# Minibinder variants against a DUF4926 domain-containing protein

The binder covered a patch of β-strands and neighbouring loops on a DUF4926 domain-containing protein from Actinomycetota. Valines and a loop proline offered nonpolar surface there, alongside an arginine and several acidic side chains.

Target sequence: MSVRSSPVGSRGRVTSSGAIRPGRLGEVMVSIRGGVESFYARDVDGGTIEPYTEIVVVDYEPPRTVLVTPLPEESL

Starting binder, a helical protein of 91 residues: HEIEKLKSVVKVAIEQRDEKFEKAKKEVEENLGDDLSEKQIENIAKKFLVKEYKDKAEELGLNSPRVKEILRKLAKSDNKKDMEKVLKELN

In silico complex, binder last:
Amino acid sequence: MSVRSSPVGSRGRVTSSGAIRPGRLGEVMVSIRGGVESFYARDVDGGTIEPYTEIVVVDYEPPRTVLVTPLPEESL
Amino acid sequence: HEIEKLKSVVKVAIEQRDEKFEKAKKEVEENLGDDLSEKQIENIAKKFLVKEYKDKAEELGLNSPRVKEILRKLAKSDNKKDMEKVLKELN
Repeated sequence: MSVRSSPVGSRGRVTSSGAIRPGRLGEVMVSIRGGVESFYARDVDGGTIEPYTEIVVVDYEPPRTVLVTPLPEESL
Repeated sequence: HEIEKLKSVVKVAIEQRDEKFEKAKKEVEENLGDDLSEKQIENIAKKFLVKEYKDKAEELGLNSPRVKEILRKLAKSDNKKDMEKVLKELN
């Protein structure tokens, strides 16, 4: 199949200043196809995700915004 | 009319739950590798179902906070029985 160019299904991490909160976009850095790109981000469940938390991208909402979920048990 | 459209989205989601969930689990394994437990894979796969349900609802013009809450409950369900409870809330 074609190489995936969207951020969906990729791992990323919430930036130091980009905490995700209900009702407020945060910021993540996402590893996609040979590079790292930043996106605005919100939690798919509408919750809070702390800085530095590893996440998985679930959806892309152009422009430059992703829905994410925390990657379970990766912080250790 | 909005409620009837939402009911149809929910009914289809219930009917297709097992197929879509297994597909989502396979995609999670392929994209994120084998270092995740089955439970972790399942939890991530449920989040992908949230995306699918939201995409369908948006095609039908369903964007209200009530709709978003219902779809979140639907995706958090562990089985069809719990999804049926969500459908009952719409009646």

All structures and outcomes here were predicted by a structural model, and none was verified by measurement.

The binder's second helix lay across target V44, V56, V58 and P72, while its first reached target R11 and its third target D45. Each candidate was one mutation of the parent, the best design at that point.

1. The first mutation was K to E at position 26, in the first helix, where lysine had no stable target contact. Given this mutation, the binder was predicted to bind about as before. Glutamate made no lasting contact either, which probably explained why reversing the charge mattered little. The parent stayed.

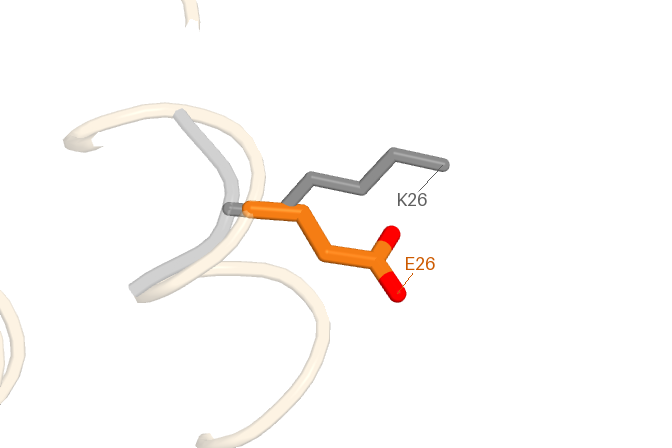
K to E at position 26, old side chain gray and new orange, with no target residue (otherwise blue) near enough to draw. In every panel, a dashed line is a polar contact in that particular model; some don't hold up in repeat predictions, and the text doesn't count them.

2. F to Y at position 48 added a hydroxyl to a second-helix ring resting on target V58. Checked in silico, it looked like a wash. Tyrosine still met V58, suggesting that either ring could cover the valine. Binder S37 and N43 gained contacts with target E74 and P72, respectively, to no net benefit, and F48 remained.

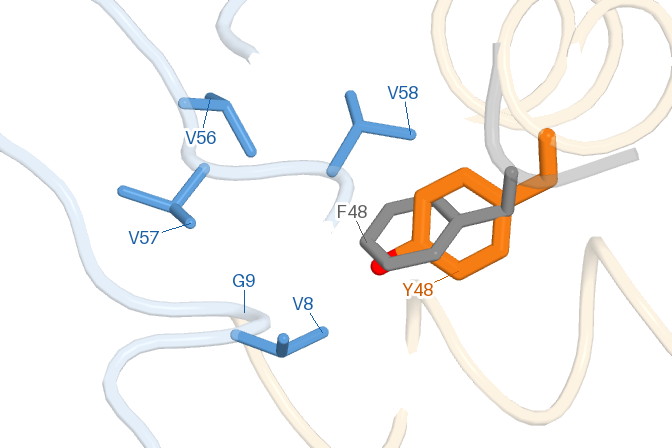
F to Y at position 48, with target V8, G9 and V56 to V58.

3. F to H at position 48 replaced that same partner of target V58 with a smaller, more polar ring. There was reason to expect weaker binding, so it was dropped. No reliable pose emerged to show its contacts, though histidine plausibly suited the valine less than either larger ring.

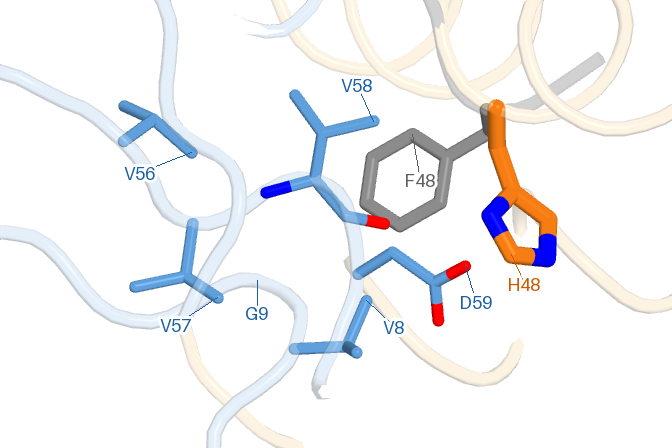
F to H at position 48, with target V8, G9 and V56 to D59.

4. K to I at position 76 replaced a third-helix lysine that only grazed target D45. Introducing it left predicted affinity about level. Isoleucine found no steady partner, and binder K47 lost its packing against target V44 and D45, apparently at little cost. The parent stood.

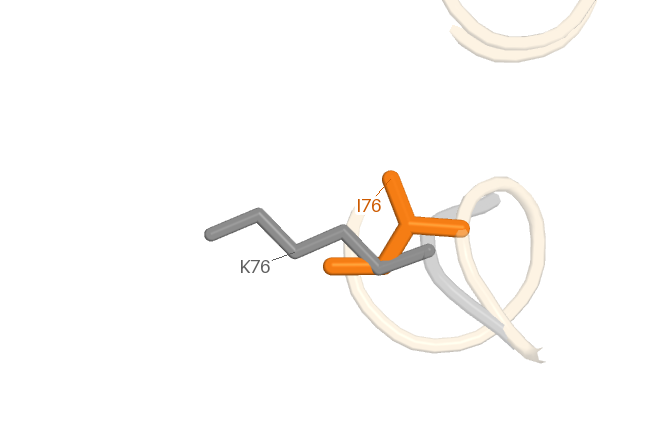
K to I at position 76, with the old binder overlaid on the new pose and no target residue in range.

5. N to E at position 43 changed a second-helix asparagine with no persistent target contact. This variant was expected to bind more tightly than the parent, and replaced it. Glutamate lay against target P72, and binder S37 reached target E74. The extra methylene probably helped the side chain meet the proline ring.

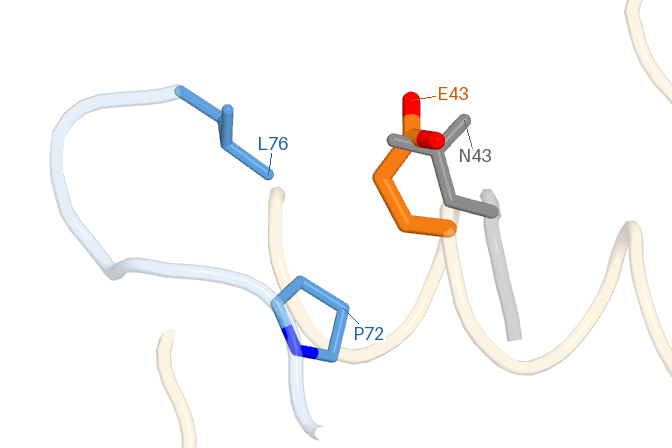
N to E at position 43, with target P72 and L76.

6. K to N at position 47 shortened a second-helix residue that touched target V44, D45 and T69 and formed a salt bridge with D45. The mutation likely made a looser binder in the model, and was set aside. Asparagine kept only T69, and binder K51 lost target V58. The missing reach and charge could both have mattered.

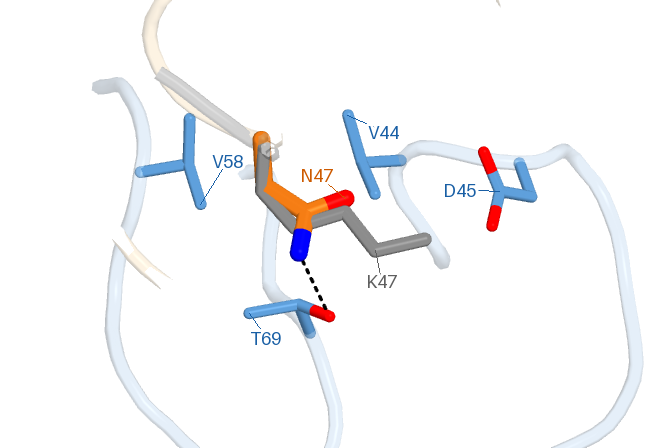
K to N at position 47, with target V44, D45, V58 and T69.

7. V to L at position 50 lengthened a second-helix side chain that sat against target V44. With leucine, the binder was predicted to bind better, and it became the parent. L50 spanned target V44 and D45, although binder K47 gave up its packing with D45. Leucine seemed to cover this loop more fully.

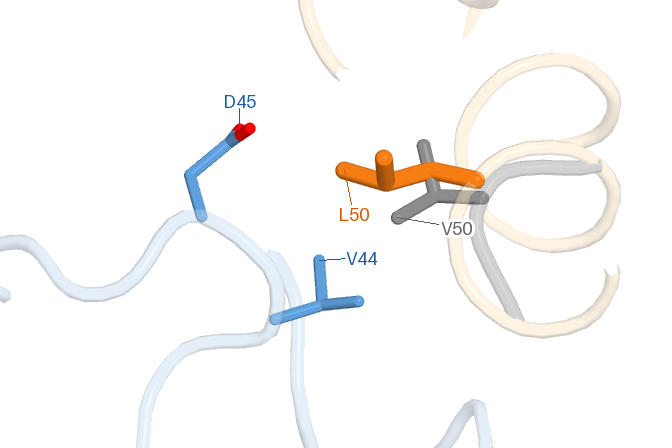
V to L at position 50, with target V44 and D45.

8. E to F at position 43 put an aromatic ring where glutamate met target P72. In silico, it looked like a downgrade, and E43 stayed. Phenylalanine still touched P72, and binder I44 gained target L71, so the contacts did not explain the decline. The ring may have been too bulky.

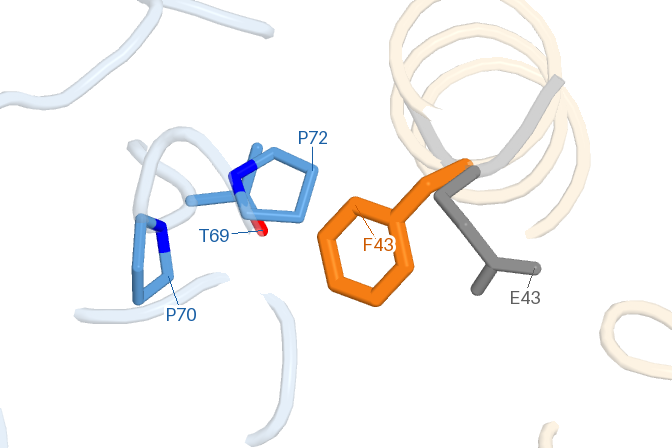
E to F at position 43, with target T69, P70 and P72.

9. K to W at position 47 replaced the lysine that lay along target V44 and T69 and paired with D45. There was reason to expect far weaker binding, and K47 was retained. Tryptophan touched target V44, V58 and T69 but made no salt bridge. Binder K51 lost target V58, and binder K54 lost its hydrogen bond to the target V44 backbone. The large ring probably disturbed its neighbours, outweighing gains between binder L32 and target R11 and between binder F48 and target G9.

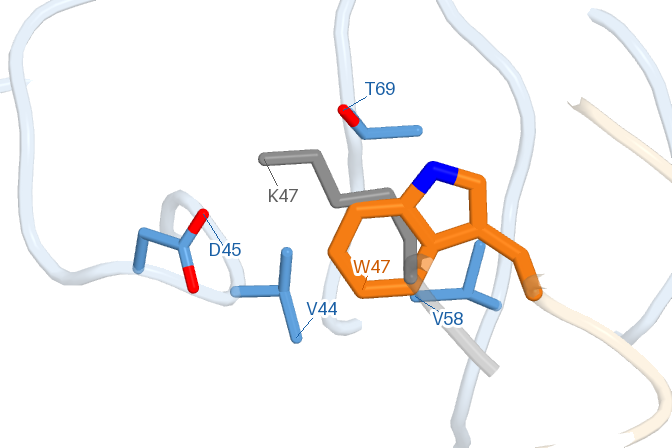
K to W at position 47, with target V44, D45, V58 and T69.

10. E to I at position 43 made the residue against target P72 branched and nonpolar. Introducing it roughly preserved computed affinity. Isoleucine held the proline contact, and binder K47 regained packing with target D45. A charge at position 43 seemed unnecessary, but the parent was unchanged.

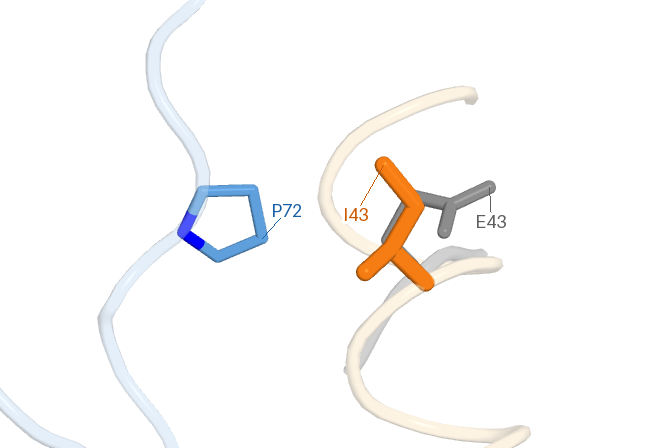
E to I at position 43, with target P72.

11. V to T at position 12 altered a first-helix residue with no regular target partner. The variant was expected to bind about as well as the parent, which stayed. Threonine also remained out of steady contact, so the target presumably had little chance to sense its polarity.

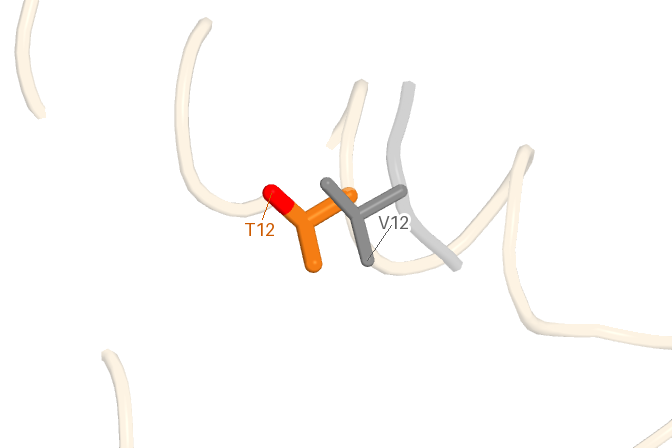
V to T at position 12, with no target residue close enough to show.

12. K to Q at position 51 neutralized a second-helix lysine that touched target V58 and D59, forming a salt bridge with the latter. This gave a looser predicted binder, which was not kept. Glutamine retained both partners, added target L67 and hydrogen-bonded to D59. A neutral hydrogen bond apparently could not replace the charge pair.

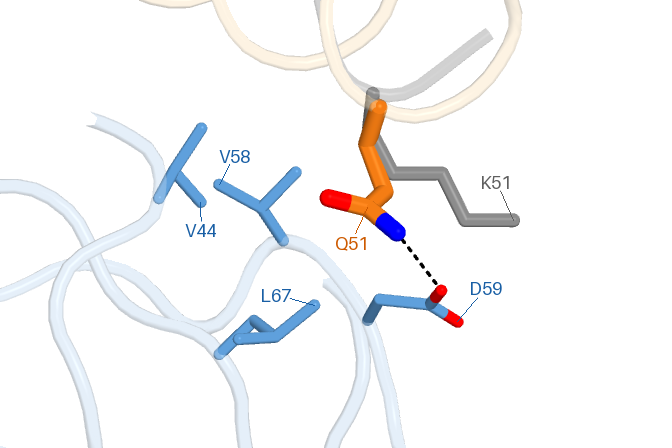
K to Q at position 51, with target V44, V58, D59 and L67.

13. D to E at position 35 extended the first-helix acid that formed a salt bridge with target R11. Given glutamate, the binder was predicted to bind better, and the mutation was carried forward. The same bridge remained, so no new contact explained the gain. Perhaps the longer side chain reached the arginine with less strain.

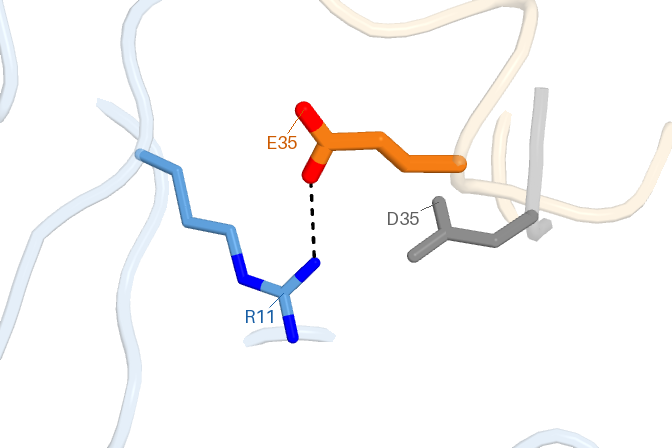
D to E at position 35, with target R11.

14. E to Q at position 43 exchanged the acid against target P72 for its amide. Checked computationally, it came out about even, and E43 remained. Glutamine kept the proline contact, again suggesting that fit mattered more than charge here.

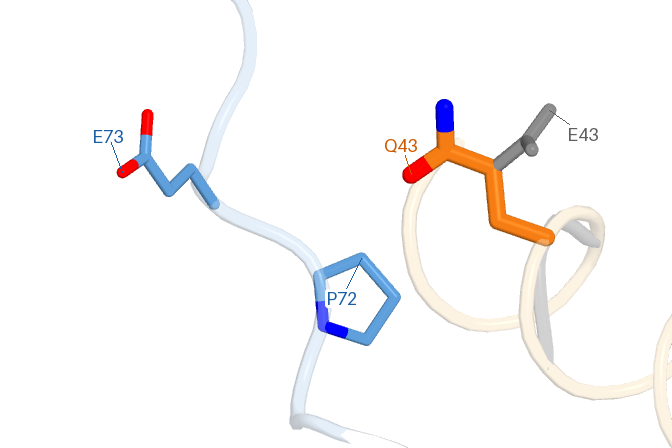
E to Q at position 43, with target P72 and E73.

15. L to I at position 50 moved the branch point of the side chain covering target V44 and D45. There was reason to expect much weaker binding, so leucine stayed. Isoleucine only brushed those residues. Binder K51 lost target V58, and binder R72 lost its salt bridge to target D45, although binder D55 no longer sat near the like-charged target D59. Branching next to the backbone, shared with valine, probably fitted this loop poorly.

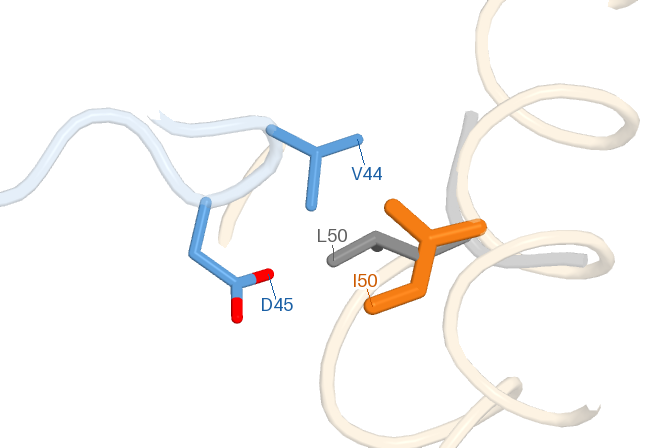
L to I at position 50, with target V44 and D45.

16. E to V at position 27 replaced a first-helix glutamate that rested against target V8. Introducing valine raised predicted affinity, and this candidate became the parent. V27 only skimmed target V8 and G9, while target D45 lost its salt bridge with binder K47 and its backbone hydrogen bond with binder R72. These contacts did not account for the gain, though removing a charge beside a nonpolar residue may have helped.

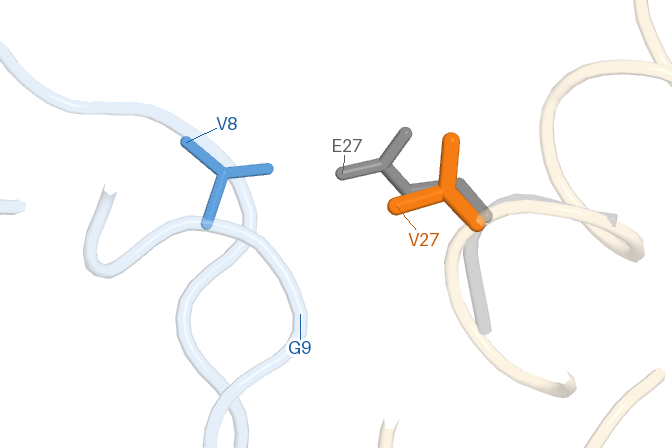
E to V at position 27, with target V8 and G9.

The best design overall combined E to V at position 27, D to E at position 35, N to E at position 43 and V to L at position 50. It was predicted to bind far better than the start, with a confidently modelled interface.

Final sequence: HEIEKLKSVVKVAIEQRDEKFEKAKKVVEENLGDELSEKQIEEIAKKFLLKEYKDKAEELGLNSPRVKEILRKLAKSDNKKDMEKVLKELN

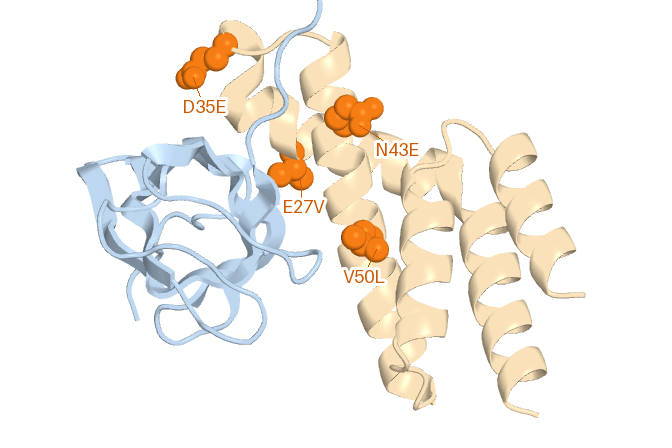
The final complex, target pale blue and binder pale orange, with side chains that differ from the start as orange spheres.

The predictions favored a second helix that laid nonpolar side chains over the target's strands, with binder I44 on target V56 and P72, and phenylalanine or tyrosine at position 48 over target V58. Position 50 did best with leucine, beside target V44 and D45. Position 43 accepted glutamate, glutamine or isoleucine against target P72. Binder L32, Q40 and R72 also made contacts but, like I44, were never varied.

Around that core, the predictions favored long charged side chains: glutamate at 35 for target R11, lysine at 51 for target D59, and lysine at 47 along target V44 and T69, although its salt bridge was absent from the final model. Valine was preferred to glutamate at 27. The choices to avoid were asparagine or phenylalanine at 43, histidine at 48, glutamine at 51, asparagine and especially tryptophan at 47, and β-branched residues, especially isoleucine, at 50.